Student: An exposed phenylalanine stands out at this site on the histidine-containing phosphotransfer protein from Morella rubra. My binder is a nanobody, numbered sequentially along its chain.

Target: MDIDALRQQIATMRQSLIDEEILDCQFIQLEQLQDSESPNFVEETITVYLNDSPRLIAAIEHGLEAPVLDYPKLDTSLHRFKSSSSSIGANKVKIEINKALQCCWDHDKEGCRAAVHRIKEEHSNLRSRVEAYFEVIQQARLAETSNPPK

Starting binder: QVQLVESGGGLVQAGDSLRLSCAASGRTLRKYDAGWFRQALGKEREFVAVILRIGGSTYYTDSVKGRFTISRDNAKNTVYLQMNSLKPEDTAVYYCARGLYGDIDIWKDPDFSHYWGQGTQVTVSS

Computed backbone of the complex, before any changes:
């Protein structure tokens, strides 16, 4: 595996995540915090988010199953999820959360359900895209340690 | 993996002061939310204090506000909790914690992940 090809693939994948607005300027700020003392900070931060978020989504979905929605509780759950999504720059997830918040304020039960479905779609796309991105980064790290300079 | 080591706990009398320390290995303290929880016997772990990584804002639970002060020394990679005017109800195991979200509501929420230390016992006798 060619190290230069892997580095180009990493750059291309990163640019596509930003250009497609899957990740925003908060992600760039996370990257600026990564250094030799915290060389995996971006991956670590996003991995914690991806490990926490299924539980948050499940709680929101469970709340939507109630015969009468508890809109204040739903609002609180959506704000928690929005805050965590914002912290890693999960822009498209955050946009869909904002739509769900609007439906919650309007007491639009079916709108809430539709918006939560879109949250799950964008979250699944984010997970798939960032996991593929981190995998190529890991391949590049392995190639660097296997080919020490002469 | 963050490794957190608390120190400074002990047995003191009501009205005394203690200073807890938490050193982190291998990680720059500035890049994390850093703070303290406590757990009294038979109770759930509760939020005490935090310095958030975004903005450096500090927050305290109401029962300790004005008595406890959180601070950090980035050169030593250490966070401190200065505990003044201690009361018997402050008796607990104090846990150092780190977080990655930079948000107070997330910090307080047990559904979100933290990195935890082993804990240090603080006992305040009447």
């Amino acid at each position: 595996m060619d190290i230069d090809a892997l580095r180009q693939q990493i750059a291309t994948m990163r640019q596509s995540l930003i250009d497609e607005e899957i990740l925003d300027c908060q992600f760039i700020q996370l990257e600026q915090l990564q250094d030799s003392e915290s060389p995996n900070f971006v991956e670590e931060t996003i991995t914690v988010y991806l490990n926490d978020s299924p539980r948050l989504i499940a709680a929101i979905e469970h709340g939507l199953e109630a015969p009468v929605l508890d809109y204040p509780k739903l609002d609180t759950s959506l704000h928690r999820f929005k805050s965590s999504s914002s912290s890693i720059g999960a822009n498209k997830v955050k946009i869909e959360i904002n739509k769900a918040l609007q439906c919650c304020w309007d007491h639009d039960k079916e709108g809430c359900r539709a918006a939560v479905h879109r949250i799950k779609e964008e979250h699944s796309n984010l997970r798939s895209r960032v996991e593929a991105y981190f995998e190529v980064i890991q391949q590049a790290r392995l190639a660097e340690t296997s080919n020490p300079p002469k | 993996q963050v490794q957190l080591v608390e120190s400074g706990g002990g047995l003191v009398q009501a009205g005394d002061s203690l200073r807890l320390s938490c050193a982190a290995s291998g990680r720059t303290l500035r890049k994390y939310d850093a703070g303290w929880f406590r757990q009294a016997l038979g109770k759930e772990r509760e939020f005490v204090a935090v310095i958030l990584r975004i903005g450096g804002s500090t927050y305290y639970t109401d029962s300790v506000k004005g008595r406890f002060t959180i601070s950090r020394d980035n050169a030593k990679n250490t966070v401190y909790l200065q505990m003044n005017s201690l009361k018997p109800e402050d008796t607990a195991v104090y846990y150092c914690a780190r977080g990655l979200y930079g948000d107070i509501d997330i910090w307080k929420d047990p559904d979100f992940s933290h990195y935890w230390g082993q804990g240090t016992q603080v006992t305040v006798s009447s």

What surrounds that ring?

Tutor: The target's Phe41 lies on a helical face, with acidic Asp35, Glu37 and Glu44 toward one side and Asp52, Arg80 and several serines toward the other. The binder covers it with its CDR1 and CDR3 loops. All structures and effects on binding here are computed, not measured.

Student: Would Tyr101Phe, in CDR3, make the binder better?

Tutor: Probably not; it looks far worse. The binder's Tyr101 rests against target Val48, Tyr49 and Ser84, and hydrogen-bonds to Asp52 and the Tyr49 backbone. With phenylalanine, the binder cannot be placed reliably. Only the hydroxyl is missing, so those bonds likely anchor the loop.

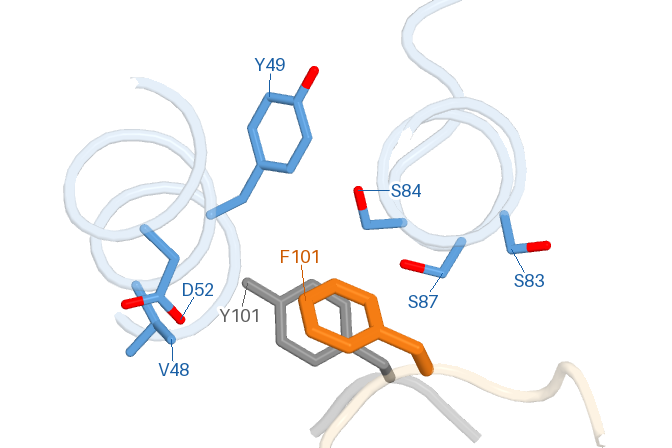
Tyr101Phe near target Val48, Tyr49, Asp52 and Ser84, with the old side chain gray, the new one orange and target residues blue. In every panel, a dashed line is a polar contact in that particular model; the description keeps to bonds found in a majority of the models.

Student: Should I expect Leu100Phe with Tyr101Ser to leave binding intact, or change it?

Tutor: Change it, for the worse, by prediction. The binder shifts. Leu100 touches target Phe41, Thr45 and Val48; phenylalanine gives up Val48 but reaches Leu30 and Ser87. Ser101 only grazes the target's serines and loses tyrosine's hydrogen bonds. That may be the cost, though the pair doesn't isolate it.

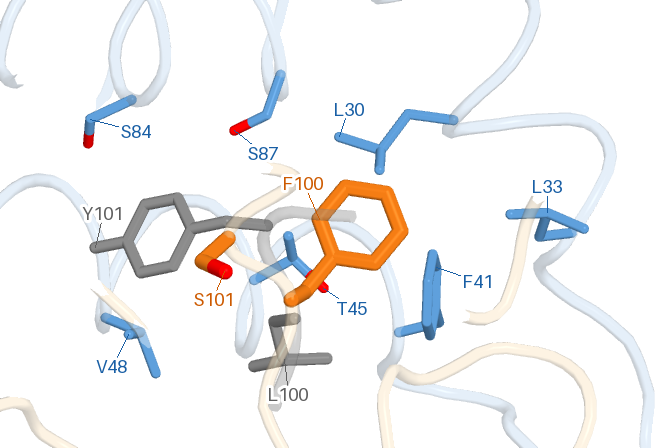
Leu100Phe and Tyr101Ser near target Leu30, Phe41, Thr45, Val48 and Ser84.

Student: Gain, loss or no change from His114Tyr?

Tutor: A predicted gain, so it joins the baseline, the best design so far. Neither side chain at this CDR3 position keeps contact with the target. Elsewhere, binder Arg30 gains a salt bridge to Glu37, while Lys31 leaves Phe41. The contacts don't clearly explain the improvement.

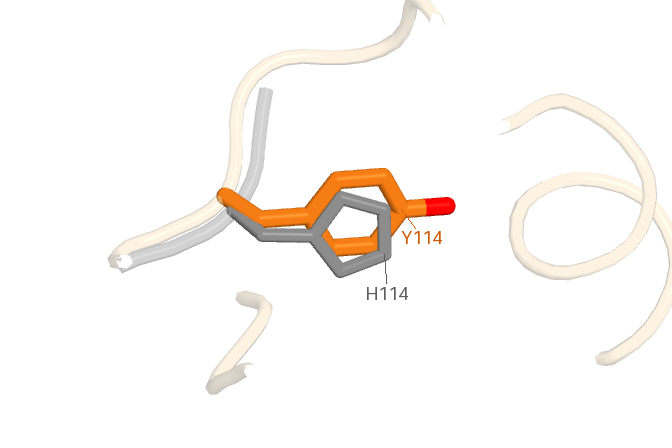
His114Tyr, with no target residue near enough to draw.

Student: Is Thr28His with Tyr32Leu, both in CDR1, harmful or helpful?

Tutor: Very harmful, the prediction says. In the baseline, Thr28 merely brushes target Glu37, while Tyr32 lies against Phe41 and hydrogen-bonds to Glu44. The variant finds no dependable placement. Losing the aromatic ring is a plausible cause, but histidine may contribute.

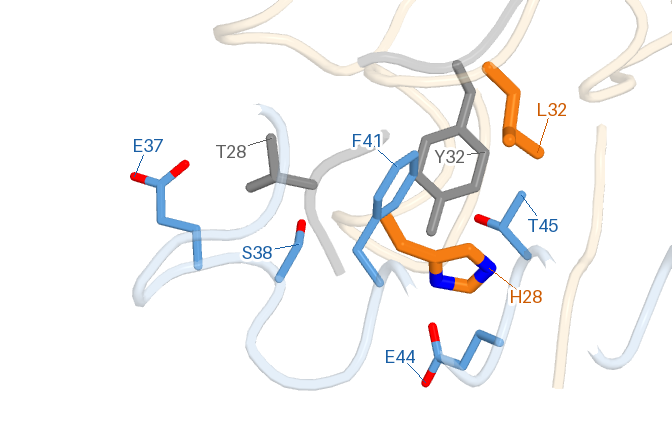
Tyr32Leu and Thr28His near target Glu37, Phe41 and Glu44.

Student: Does Arg27Ile with Phe112Leu compromise recognition of the target?

Tutor: Yes, modelled recognition suffers badly. In CDR1, isoleucine cannot keep Arg27's salt bridge to target Glu44. In CDR3, Phe112 lies against Asp52, Leu56 and Arg80, and the smaller leucine no longer reaches Arg80. Either replacement could be responsible.

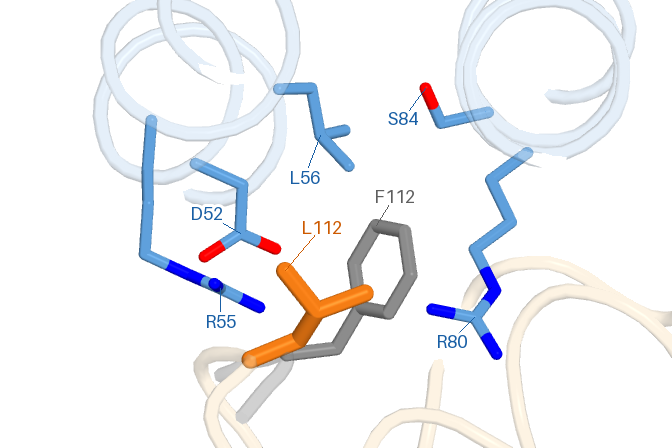
Phe112Leu near target Asp52, Leu56 and Arg80.

Student: Would Arg30Ser make the binder better?

Tutor: Probably not; it looks much worse. Binder Arg30 forms salt bridges with target Asp35 and Glu37, and serine makes no lasting contact. Nearby Arg27 and Tyr32 also lose Glu44. A long, positive side chain seems to hold CDR1 against this acidic loop.

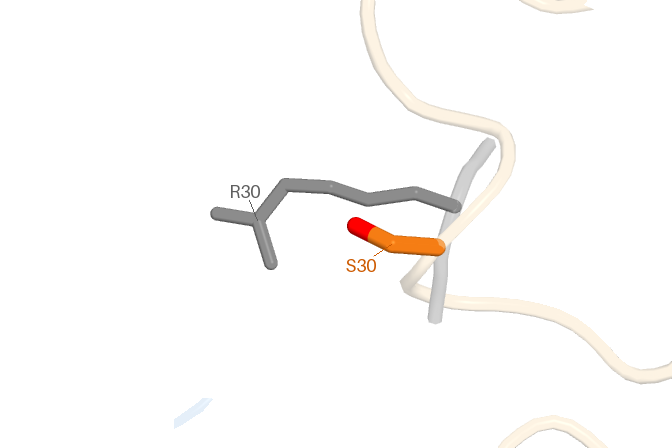
Arg30Ser, with the old binder laid onto the new pose and no target residue in drawing range.

Student: Should I expect Arg53Phe with Ile106Thr to preserve binding, or change it?

Tutor: Expect a large change for the worse. In CDR2, Arg53 skims target Leu30, Leu33 and Phe41, and phenylalanine settles against Leu33. In CDR3, the smaller, more polar threonine loses Ile106's contact with Ser83 and Ser84. The whole binder also moves, so blame is hard to assign.

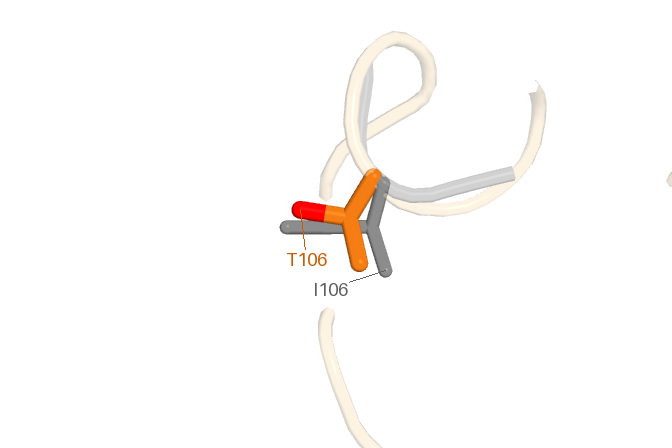
Ile106Thr, with the old binder overlaid on the new pose and no target residue close enough to show.

Student: Gain, loss or no change from Thr28Gly with Tyr115Glu?

Tutor: A predicted loss. Binder position 28 only brushes target Glu37 either way. Tyr115, in CDR3, hydrogen-bonds to Glu44, whereas glutamate makes no stable contact. Like charges may repel there, though glycine could also loosen CDR1.

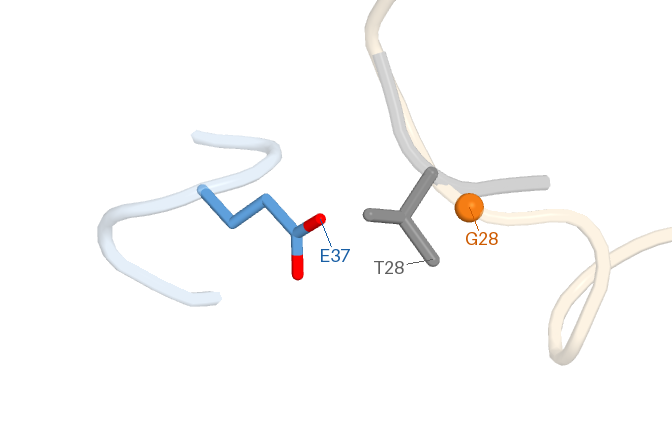
Thr28Gly beside target Glu37, with the old binder laid onto the new pose.

Student: Is Asp105Gln harmful or helpful?

Tutor: Strongly harmful, as modelled. The binder's Asp105, in CDR3, hydrogen-bonds to target Ser83. Glutamine instead bonds through its backbone to Arg80, and Arg27 and Tyr32 lose Glu44. A short, negative side chain probably suits this spot beside an arginine better than a longer, neutral one.

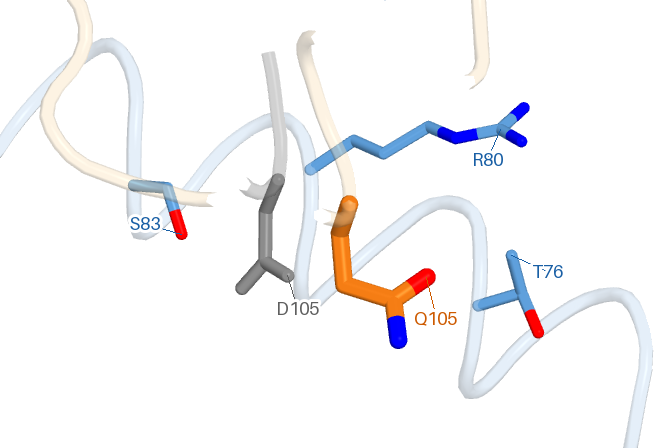
Asp105Gln near target Thr76, Arg80 and Ser83.

Student: Does Arg30Leu with Phe112Leu compromise recognition?

Tutor: Yes, severely, in the prediction. Leu30 on the binder cannot form the salt bridges to target Asp35 and Glu37, and Leu112 again falls short of Arg80. Losing that arginine is costly even alone, as Arg30Ser shows, so the share due to Phe112Leu remains uncertain.

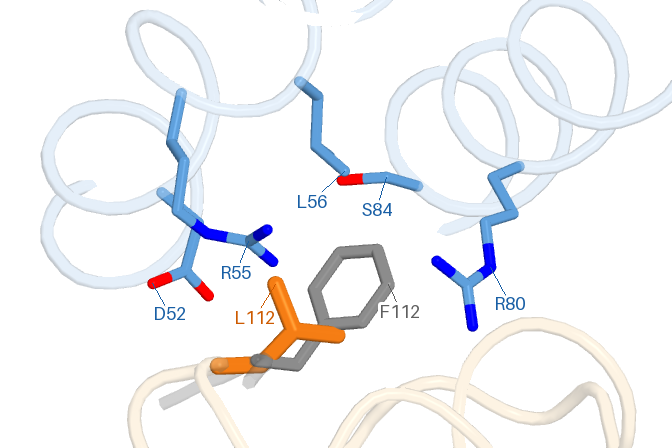
Phe112Leu with target Asp52, Arg55, Leu56 and Arg80.

Student: Would Ser113Ala make the binder better?

Tutor: Probably not; it looks far worse. Ser113, in CDR3, hydrogen-bonds to target Asp52 through both side chain and backbone. Alanine keeps neither bond, and binder Tyr101 slips off Val48. The hydroxyl appears to hold this stretch of backbone in position.

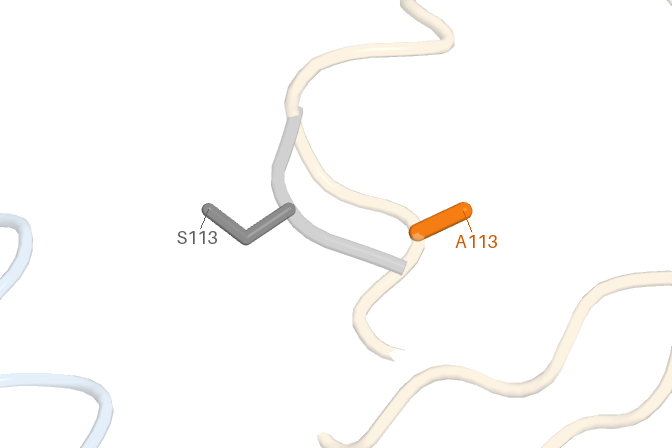
Ser113Ala, with the old binder laid onto the new pose and no target residue near enough to draw.

Student: Should I expect Leu100Phe alone to leave binding intact, or change it?

Tutor: Change it, for the better, by prediction, and it enters the baseline. Leucine touches target Phe41, Glu44, Thr45 and Val48. Phenylalanine keeps Phe41 and Thr45 and extends to Leu30, Leu33 and Ser87, apparently filling a largely hydrophobic patch more fully. The gain comes despite Arg27 and Tyr32 losing their bonds to Glu44, and Arg30 its bridge to Glu37. It also points to Tyr101Ser as the problem in the earlier pair.

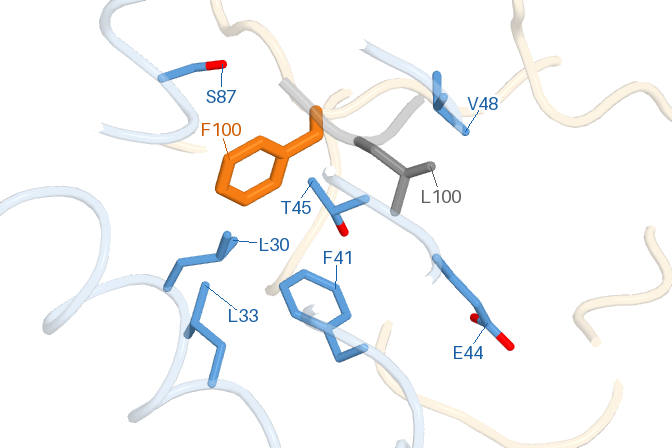
Leu100Phe among target Leu30, Leu33, Phe41, Thr45 and Ser87.

Student: Gain, loss or no change from Gly102Ser?

Tutor: A large predicted loss. The binder's Gly102 has no regular contact, and serine just grazes target Ser87. Yet Phe100 loses Leu33, and Asp105 its backbone bond to Arg80. Perhaps CDR3 needs a bend here that glycine makes most easily.

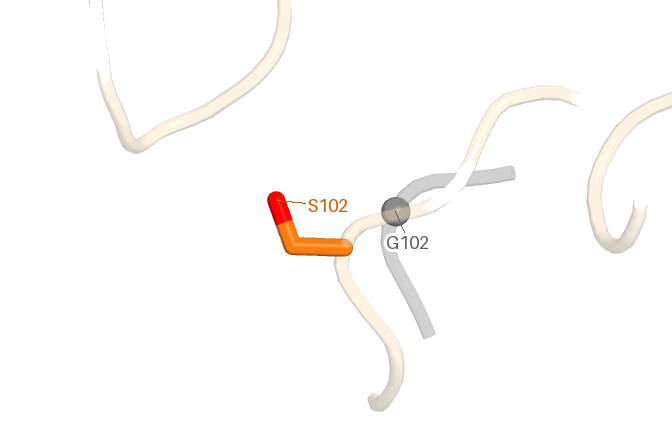
Gly102Ser, with no target residue within drawing distance.

Student: Is Phe100Leu with Asp111Gly harmful or helpful?

Tutor: Harmful, the prediction suggests. Back as leucine, binder position 100 keeps target Phe41 and Thr45 but loses Leu30, Leu33 and Ser87. Position 111 hardly meets Asp52 and Arg55 either way. This fits the ring's earlier benefit, although an effect of glycine can't be excluded.

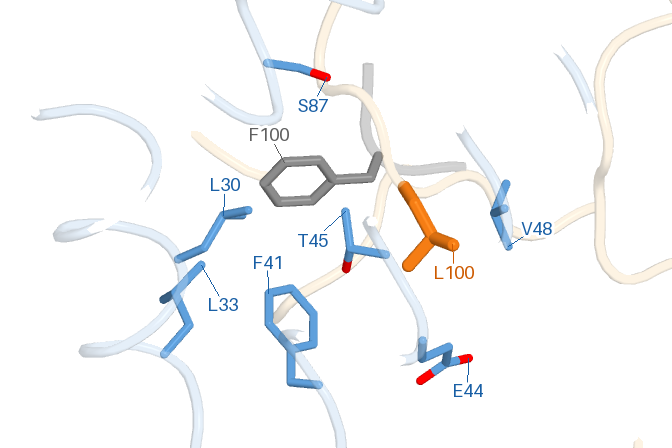
Phe100Leu near target Leu30, Leu33, Phe41, Thr45 and Ser87.

Student: Does Arg27Ser with Ile104Pro compromise recognition?

Tutor: No, predicted recognition improves, and both join the baseline. Serine gives up Arg27's contact with target Glu37, and position 104 stays clear of the target before and after. Binder Asp105 gains a salt bridge to Arg80, while Asp109 loses its own. Proline might stiffen CDR3 usefully, but neither replacement can be credited alone.

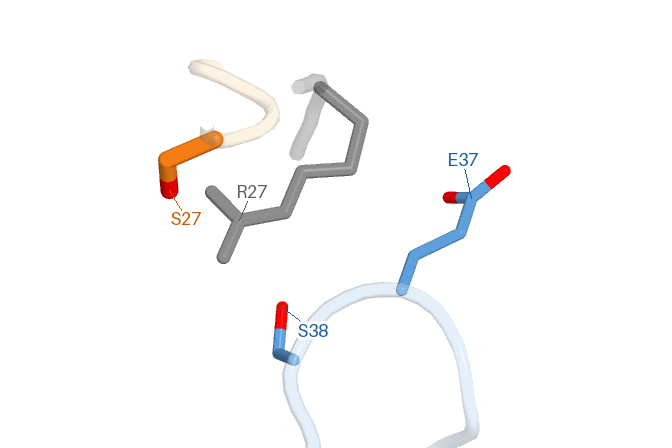
Arg27Ser near target Glu37 and Ser38.

Student: Would Ser113Met make the binder better?

Tutor: Probably not; it looks much worse. Methionine loses serine's hydrogen bonds to target Asp52, and binder Phe100 comes away from Leu30, Leu33 and Phe41. New contacts with Glu44 don't compensate. Since alanine also fares badly, the missing hydroxyl is a likelier explanation than bulk alone.

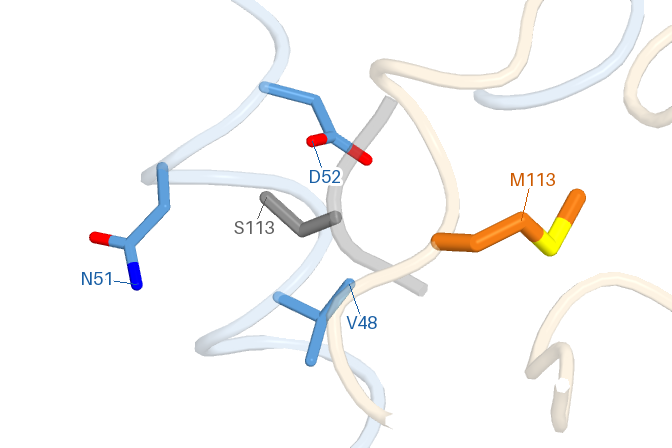
Ser113Met near target Val48, Asn51 and Asp52.

Student: Should I expect Asp109Glu with Ser113Arg to leave binding intact, or change it?

Tutor: Expect it to become far worse. In the baseline, Asp109 forms a salt bridge with target Arg55 and Ser113 bonds to Asp52. The variant has no trustworthy placement, so its contacts can't be read. Arginine's charge might seem to suit Asp52, but losing serine again is the likelier culprit, with glutamate's role unresolved.

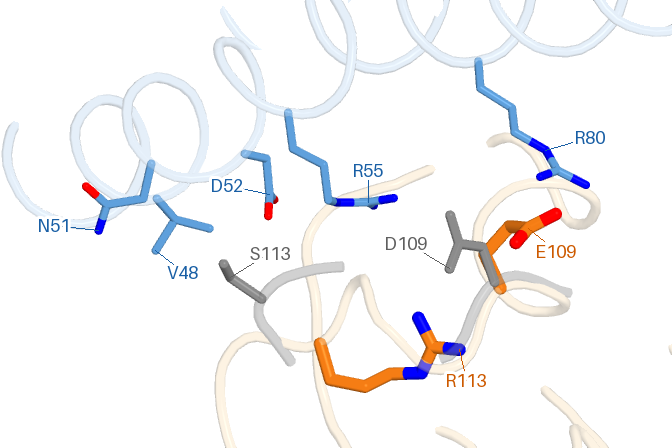
Ser113Arg and Asp109Glu near target Asp52, Arg55 and Arg80, with the variant laid onto the earlier design's pose.

Student: Which design comes out best overall?

Tutor: The one carrying Arg27Ser, Leu100Phe, Ile104Pro and His114Tyr. It is predicted to bind far better than the start, with a confidently modelled interface.

Final binder: QVQLVESGGGLVQAGDSLRLSCAASGSTLRKYDAGWFRQALGKEREFVAVILRIGGSTYYTDSVKGRFTISRDNAKNTVYLQMNSLKPEDTAVYYCARGFYGDPDIWKDPDFSYYWGQGTQVTVSS

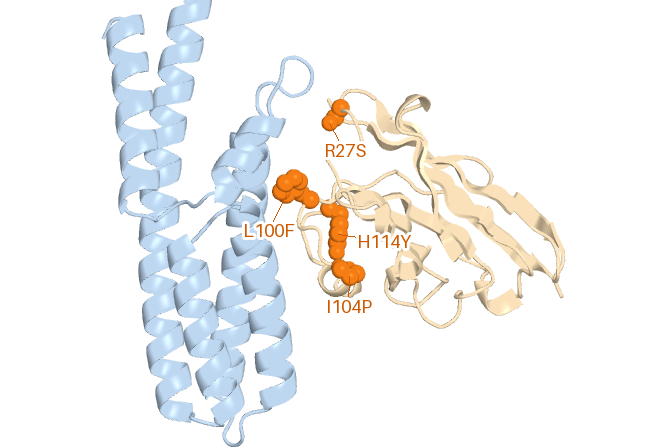
The whole final complex, with the target pale blue, the binder pale orange and side chains that differ from the start as orange spheres.

Student: So what does this target want from a binder?

Tutor: The predictions favor an aromatic ring at binder position 100, covering target Leu30, Leu33 and Phe41, and hydroxyls from Tyr101 and Ser113 directed at target Asp52. They also favor matched charges on the flanks: the binder's Arg30, accompanied by Lys31, toward Asp35, and its Asp105 toward Arg80. Position 102 appears to need glycine.

Binder Tyr32 against Phe41, Ile106 against Arg80 and Ser84, and Phe112 against Leu56 and Arg80 look worth keeping, though the evidence comes only from paired replacements. Tyr114, and Ser27 together with Pro104, are favored without steadily touching the target.

The predictions argue against removing either hydroxyl, neutralizing position 30 or 105, or adding a side chain at 102. Bonds to target Glu44 seem less worth pursuing, since the best design does without them.